# Editing a nanobody against a phage tail protein

Our target was a phage tail protein from Gammaproteobacteria: MEINKQVRNQVIADLDAALVDGEGQPLIAAYFSGRGEPVTASDDGETGYLEVPAISVYMLDGESTGQDFDEEEWSSVLAVEIMDLATNQLDDDLDSFSEKVRGVIDRNYGANGLLSLCNRAGFSYVREEGAPWGSLVLTFSIEYTEEV

Our starting binder was this nanobody: EVQLVESGGGLVQPGGSLRLSCAASRFLSDFYSLYWVRQAPGKGLEWVSEIETSGGSTKYPDSVKGRFTISRDNAKNTLYLQMNSLRPEDTAVYYCAALEEVGKYPNRSKYIFYRGQGTLVTVSS

The predicted pose of the binder on its target:
């Protein structure tokens, strides 16, 4: 859905603009619109490249909450997945990034007018078996209008 | 260019012990971390041990803690996994793996991940 792509890309743009250090250097190595992993495998998957930290922005679920002649209203769950190297500091590093993300995507976040509602919904810590990275998934309940 | 070759797998009875070896084509200290991972039949990969090359810190999941010990011999470029009190659920292909840091920026890091071909461990009566 084109509207979902616009929402994901706007969220990424807003995060990328805000997640910089005091000297303006990016805090995040890569952003993915849709589900992504911080690993780029070579030919056979026995060698790969890992760039961290990374953020993936994707949709989980959506339902129509209203229809008009030229419009459809959606209620959906936006996921922001923060991924980092699985060190002894993983959870602390993920928690620090989560506070920055939640500072950008606050209670009044509108994604440049694309969203009519954005509320915090939940979180989940994920450790990938056999991978040297783990993640924290933040979820947000969002509402928006699609012009048909 | 980077080769990790596992050996020492085989058939062992429950309660037995086995020592796996991983020969590396480079100095072990060139890597950020070294790992043993396993894949049981019909399952995904499972992390079973890690050693950080700086300082020698080790980590284990609860499923193997107290039974498995990761170690290394830097002079021989060899990583080891000592497995004691083996159980049938430890049956798997065991892989040696390594993480190499190849780029560091002010807030971001780039790594290469390597994995060997594996050695089969079967724990059965």
């Amino acid at each position: 859905m084109e509207i979902n792509k616009q929402v994901r890309n706007q969220v990424i743009a807003d995060l990328d603009a805000a997640l910089v250090d005091g000297e303006g250097q990016p805090l995040i190595a890569a952003y993915f619109s849709g589900r992504g992993e911080p690993v780029t495998a070579s030919d056979d998957g026995e060698t790969g490249y890992l760039e961290v930290p990374a953020i993936s922005v994707y949709m989980l679920d959506g339902e129509s909450t209203g229809q008009d002649f030229d419009e459809e209203e959606w209620s959906s769950v936006l996921a922001v997945e923060i991924m980092d190297l699985a060190t002894n500091q993983l959870d602390d590093d993920l928690d620090s990034f989560s506070e920055k993300v939640r500072g950008v995507i606050d209670r009044n976040y509108g994604a440049n007018g694309l969203l009519s509602l954005c509320n915090r919904a939940g979180f989940s810590y994920v450790r990938e078996e056999g991978a040297p990275w783990g993640s924290l998934v933040l979820t947000f309940s969002i509402e928006y209008t699609e012009e048909v | 260019e980077v080769q990790l070759v596992e050996s020492g797998g085989g058939l062992v009875q429950p309660g037995g012990s086995l020592r796996l070896s991983c020969a590396a084509s480079r100095f072990l200290s060139d890597f950020y971390s070294l790992y043993w991972v396993r894949q049981a039949p019909g399952k995904g990969l499972e992390w079973v041990s890690e050693i950080e090359t700086s300082g020698g810190s080790t980590k284990y999941p609860d499923s193997v803690k107290g039974r498995f010990t990761i170690s290394r011999d830097n002079a021989k470029n060899t990583l080891y996994l000592q497995m004691n009190s083996l159980r049938p659920e430890d049956t798997a292909v065991y892989y040696c793996a390594a993480l190499e840091e190849v780029g560091k920026y002010p807030n971001r890091s780039k790594y290469i991940f390597y994995r060997g071909q594996g050695t089969l461990v079967t724990v059965s009566s």

The site centered on the target strand from T47 to V52, flanked by the Q25 to A29 loop, L85 and the loop around P132. The nanobody's third binding loop, CDR3, ran along that strand, with S109, Y111 and F113 making backbone hydrogen bonds to target V52, L50 and G48. Numbering is sequential along each chain and follows no antibody scheme. All structures and outcomes here were computed rather than measured, so real binding may differ.

Design 1. The Y32I, S57G, Y111R, F113R variant was predicted to lose a great deal of affinity relative to the start, our first working design. Binder Y111 had rested against target L50, V52 and L85, and binder F113 against target P132. Arginines probably suited these nonpolar surfaces poorly, though the variant could not be placed reliably.

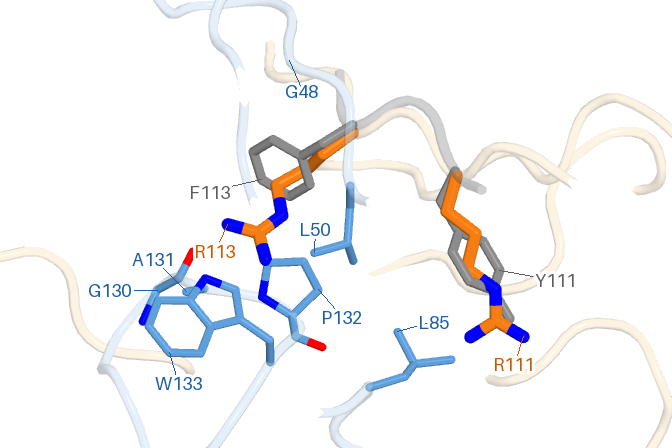
Y111R and F113R laid onto the earlier pose near target L50, L85 and P132, with old side chains gray, new ones orange and target residues blue. Only one of the repeated predictions is pictured each time, with dashes for its possible hydrogen bonds; the description keeps to bonds found in a majority of the models.

Design 2. Next came Y32K, S57T, N107H and K110R, and the computed verdict was a loss. Binder N107 had hydrogen-bonded to target D21 and P26, while binder K110 had formed a salt bridge with target E51. Arginine kept that positive charge, but without a dependable pose we could not tell which interactions survived.

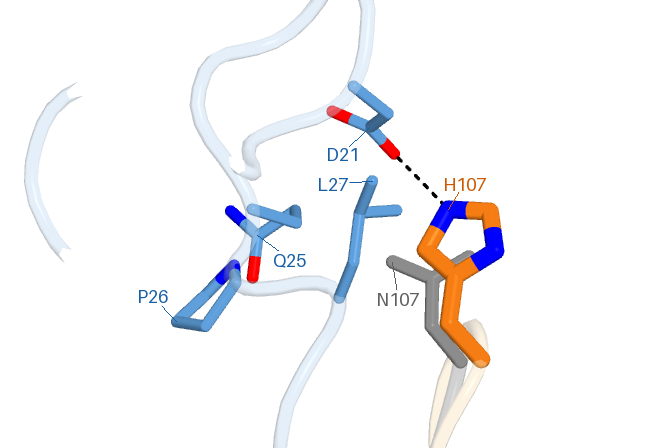
N107H beside target D21, P26 and L27.

Design 3. L99V and Y114H in the binder weakened predicted binding. L99 had touched target L50 and P132, and Y114 had lain against target T47. Both replacements were smaller and may have covered these surfaces less well, but their placement was uncertain.

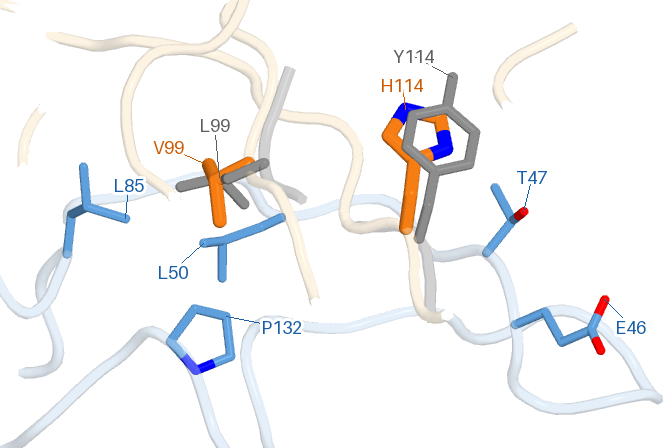
L99V and Y114H with target T47, L50 and P132.

Design 4. It seemed that L99W, R108Q, S109K and Y114F left modelled affinity far lower. No convincing complex emerged. Binder R108 had stretched along the target loop from P26 to A29, where glutamine offered less reach, and the larger residues at 99 and 109 may have crowded the interface.

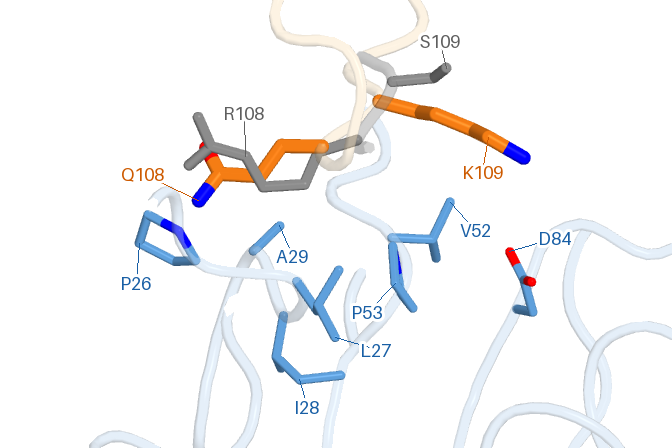
R108Q and S109K near target P26 to A29, V52 and P53.

Design 5. Given T53V, E101L, Y105H and P106G, the variant was expected to surpass the working design in binding. Of the edited residues, only P106 had a steady contact, with target Q25, and glycine gave it up. Binder R108 gained a hydrogen bond to the backbone of target P26, while binder N107 lost its bonds to target D21 and P26. These contacts did not readily explain the gain. All four edits were carried forward in the new working design.

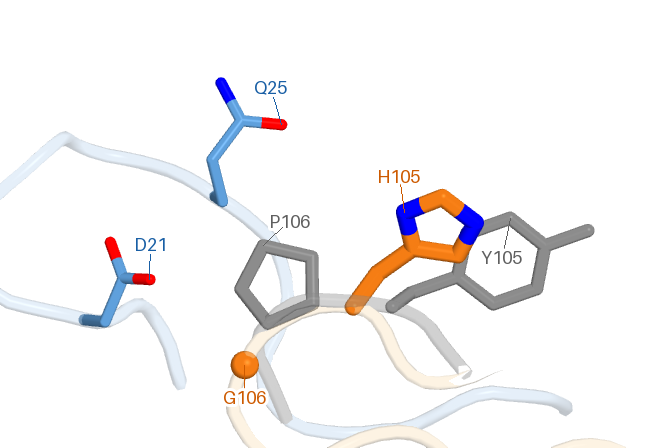
P106G and Y105H with target D21 and Q25.

Design 6. The Y32F, N107T, R108K, Y111F variant was predicted to lose affinity. These were conservative edits, yet the pose shifted. Binder F111 paired with the backbone of target G48 instead of L50, and binder S109 lost its bond to target V52. The strand pairing had slipped, which suggested that side chains helped set its alignment.

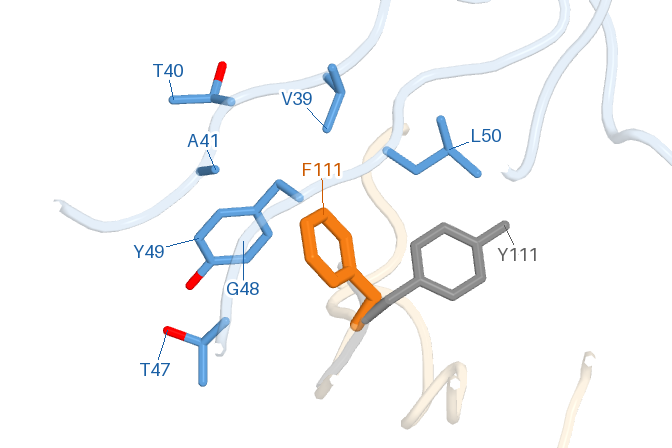
Y111F, with the old binder laid onto the new pose, near target V39, G48, Y49 and L50.

Design 7. For K59H, R108Y, K110T and Y111V, the computed verdict was a large loss. Threonine could not keep the salt bridge to target E51, and valine offered much less surface than tyrosine to target L50, V52 and L85. Either could have mattered, as could replacing binder R108, but the new pose was too doubtful to say.

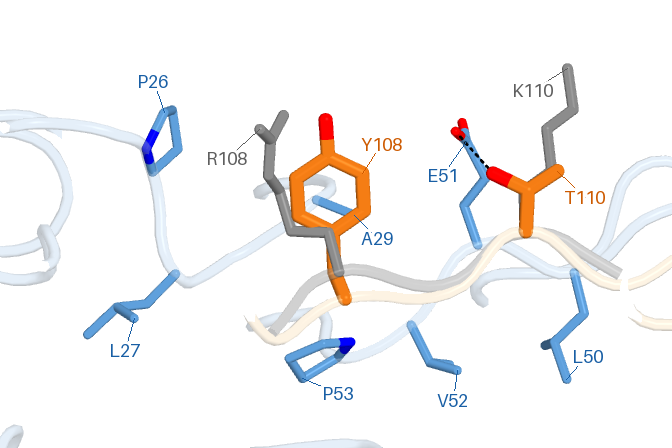
R108Y and K110T beside target P26, L27, A29 and E51.

Design 8. Putting R108E, S109Q, Y111L and Y114Q into the binder sharply weakened predicted binding. The original residues had touched the target's P26 loop and its strand from T47 to V52. Reversing a charge and removing two aromatic rings perhaps disturbed too much of that stretch, and no trustworthy pose remained.

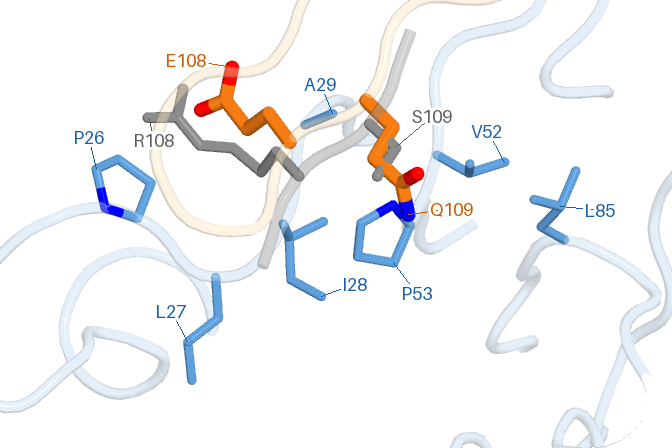
R108E and S109Q with target P26 to A29 and V52.

Design 9. Y32P and S109G appeared to leave modelled affinity about where it was. Binder G109 kept the hydrogen bond to target V52, which required only backbone atoms. Binder P32 lost the contact with target L85, while binder Y35 gained one with target P132, possibly compensating. Neither edit was carried forward.

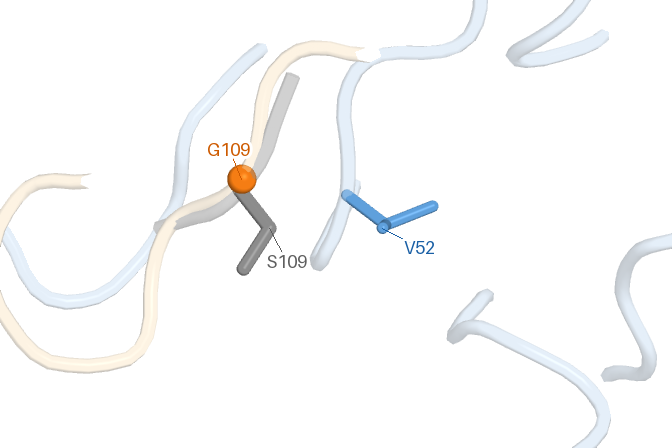
S109G opposite target V52.

Design 10. With Y32K, E52D, G106P and N107H, the variant was expected to fall short of the working design. The restored proline met target Q25 again, and the histidine hydrogen-bonded to target D21. However, binder K32 made no steady contact with target L85, and binder R108 lost its bond to target P26. Notice that this bond had appeared in design 5, when the proline left, hinting that position 106 influenced how the arginine sat.

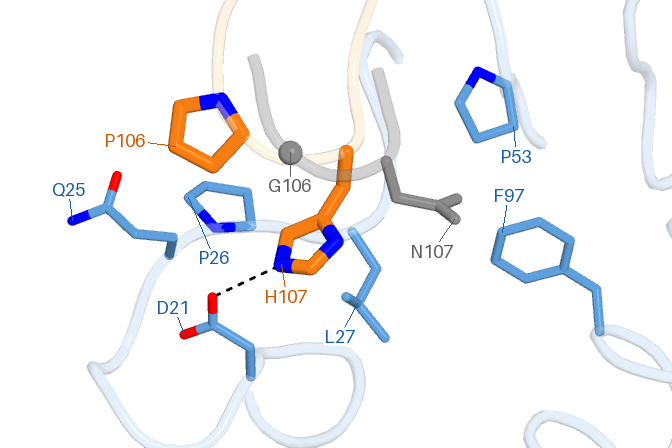
N107H and G106P near target D21, Q25, P26 and L27.

Design 11. The Y32H, N107S, Y111E, I112V variant was predicted to lose much of its affinity. Glutamate put a charge where tyrosine had met nonpolar target L50, V52 and L85, and valine shortened the side chain facing target Y49. The charge seemed the likelier problem, though there was no reliable structure to check.

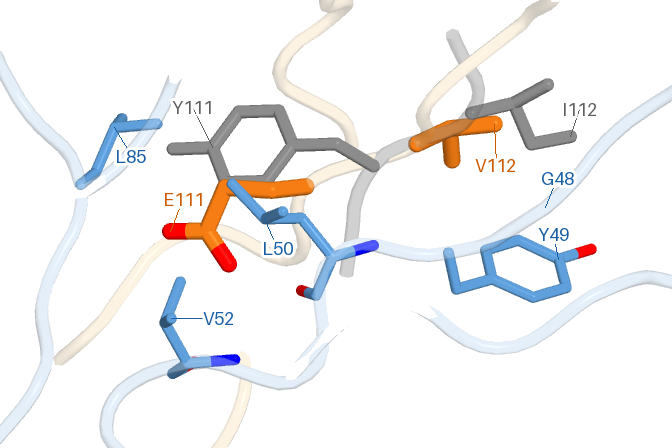
Y111E and I112V with target Y49, L50, V52 and L85.

Design 12. Then came Y32F, R108E, K110H and Y111F, and the computed verdict was a loss. Both phenylalanines kept the contacts of the tyrosines they replaced. Binder E108, though, touched only A29 of the target loop, and binder H110 made hydrogen bonds to target Y49 and E51 in place of the salt bridge. That pointed toward the two formerly positive positions as the source of the loss.

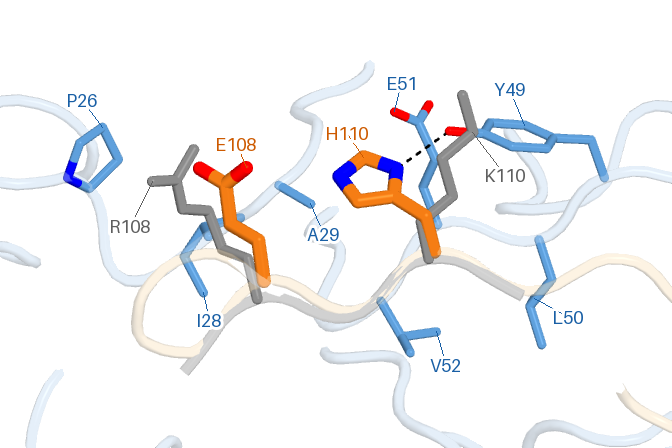
R108E and K110H beside target A29, Y49 and E51.

Design 13. Y32N and F113R in the binder weakened predicted binding. F113 had nestled among target V39, A41, T47 and G48. With arginine there, the binder adopted a different pose, and position 113 paired with the backbone of target E46 instead of G48. As in design 1, a charged residue seemed ill suited to this largely nonpolar spot.

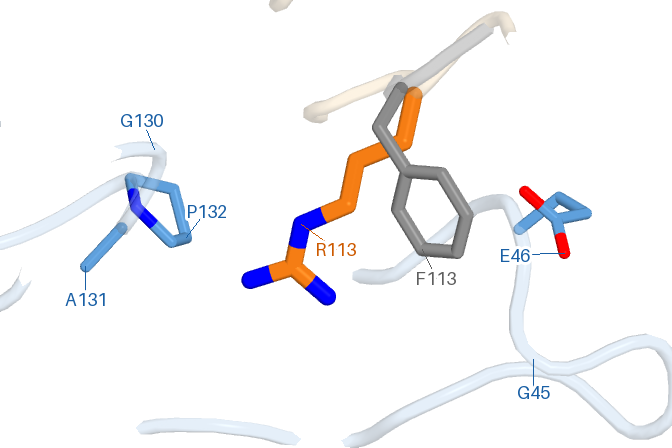
F113R, with the old binder laid onto the new pose, near target G45, E46 and P132.

Design 14. It seemed that K59V and R108Y left modelled affinity far lower. Binder K59, in CDR2, had only grazed the target, so position 108 was the stronger suspect. Tyrosine there reached only target A29, giving up arginine's contacts with P26, L27 and I28, including the hydrogen bond. The salt bridge from binder K110 to target E51 also disappeared. A rigid ring probably could not follow the loop as arginine had.

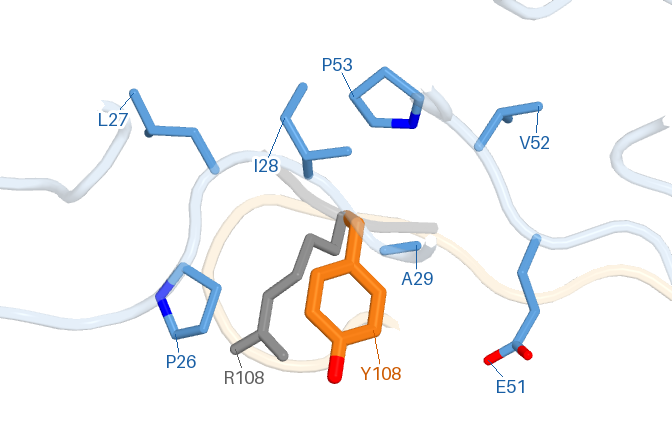
R108Y with target P26 to A29 and E51.

Design 15. Given V102I and F113I, the variant was expected to bind better than the working design. In CDR3, the slightly longer I102 reached target Y49, where valine had made no lasting contact. Binder I113 touched less of the target than phenylalanine had, but kept target V39 and the backbone bond to G48. Binder Y35 also settled against target G130 and P132. A better nonpolar fit was a plausible explanation, and both edits joined the working design.

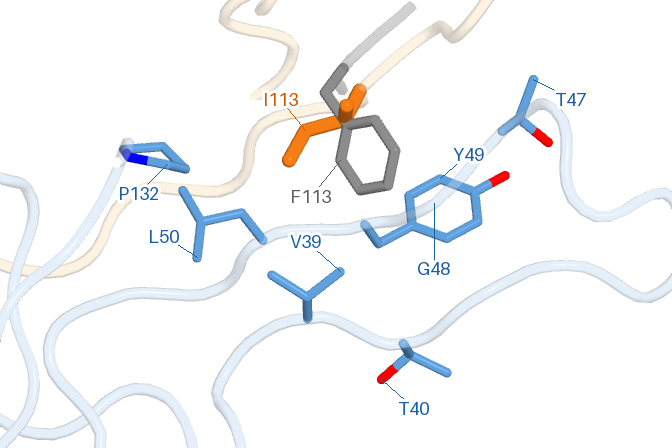
F113I among target V39, T47, G48 and L50.

Design 16. The E50N, S109I, I112S, I113Q variant was predicted to suffer a large drop in affinity. The binder's isoleucines at 112 and 113 had covered target Y49 and V39, and its E50 had touched target G130. Making both isoleucines polar probably undermined the packing along the strand, although the new arrangement could not be determined.

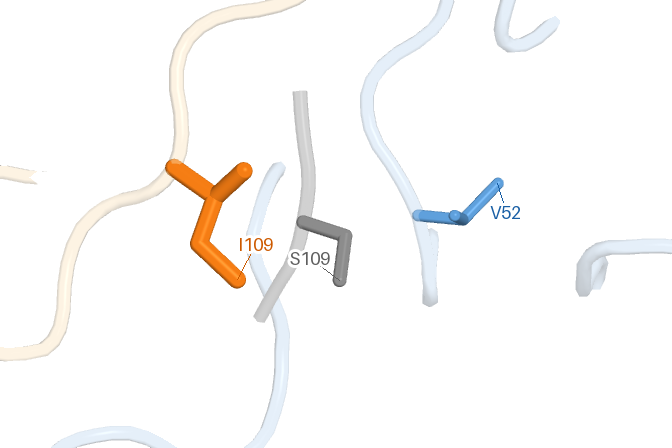
S109I laid onto the earlier pose beside target V52.

Design 17. For Y35R, K59Y, I112Y and I113V, the computed verdict was a loss. Binder Y112 still lay against target Y49, and binder V113 still bonded to target G48. In CDR1, however, R35 traded tyrosine's packing against target G130 and P132 for a hydrogen bond to the backbone of target A86. It also sat close to target R127, so repulsion between positive charges may have contributed.

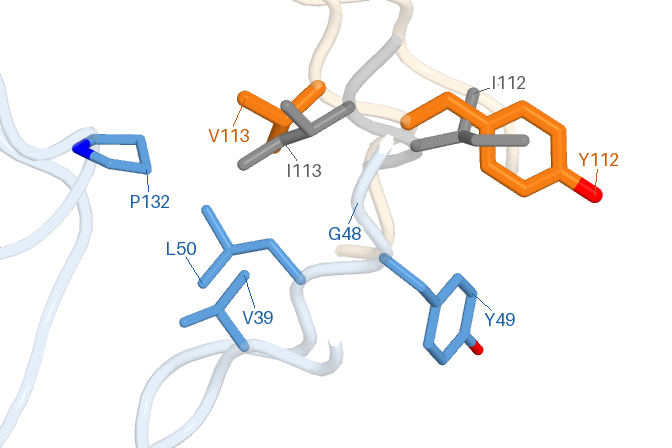
I113V and I112Y with target V39, G48, Y49 and L50.

Design 18. S29F, S33A, G55S and N107F in the binder strengthened predicted binding. The first three, in CDR1 and CDR2, had no steady target contact before or after. Binder F107 gave up a hydrogen bond to the backbone of target L27, but stayed against that leucine and reached target F97. Covering this hydrophobic patch was the likeliest source of the gain, though the edit was never tested alone. All four edits were kept.

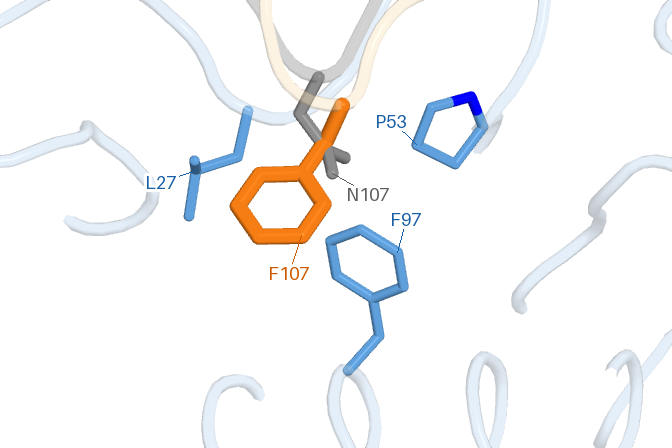
N107F near target L27, P53 and F97.

Design 18 was the best overall, and was predicted to bind far better than the start. It carried S29F, S33A, T53V, G55S, E101L, V102I, Y105H, P106G, N107F and F113I, giving this sequence: EVQLVESGGGLVQPGGSLRLSCAASRFLFDFYALYWVRQAPGKGLEWVSEIEVSSGSTKYPDSVKGRFTISRDNAKNTLYLQMNSLRPEDTAVYYCAALELIGKHGFRSKYIIYRGQGTLVTVSS

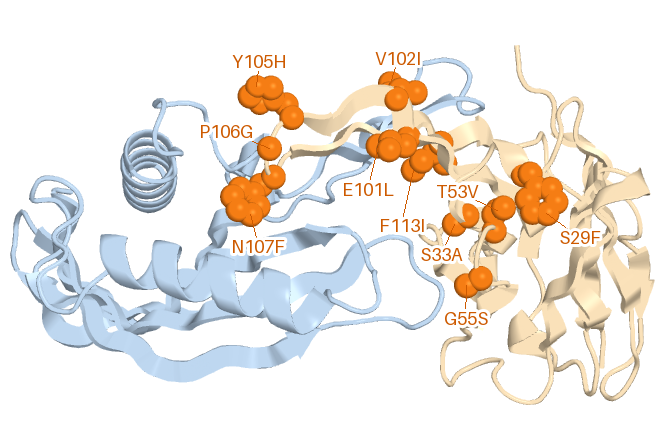
The whole final complex, with the target pale blue, the binder pale orange and side chains that differ from the start as orange spheres.

So what did this target want from a binder? Edits always came in groups, so each preference was an inference. The predictions favored a CDR3 paired along the target strand through the backbone at binder positions 109, 111 and 113. They favored a small residue at 109, tyrosine at 111 over target L50 and L85, and a hydrophobic residue at 113, with isoleucine in the best design. Around that core, they favored nonpolar packing from binder L99 onto target L50, from I102 and I112 onto target Y49, and from F107 onto target L27 and F97. The binder's aromatic Y35 and W47 covered the target loop around P132.

Positive charge was favored in particular places, with binder R108 lying along the target's P26 loop and binder K110 meeting target E51. Every design that replaced either was predicted to do worse. The predictions also argued against charged or small residues at binder position 111, polar or charged ones at 113, bulk at 109, and a positive charge at 35, close to target R127.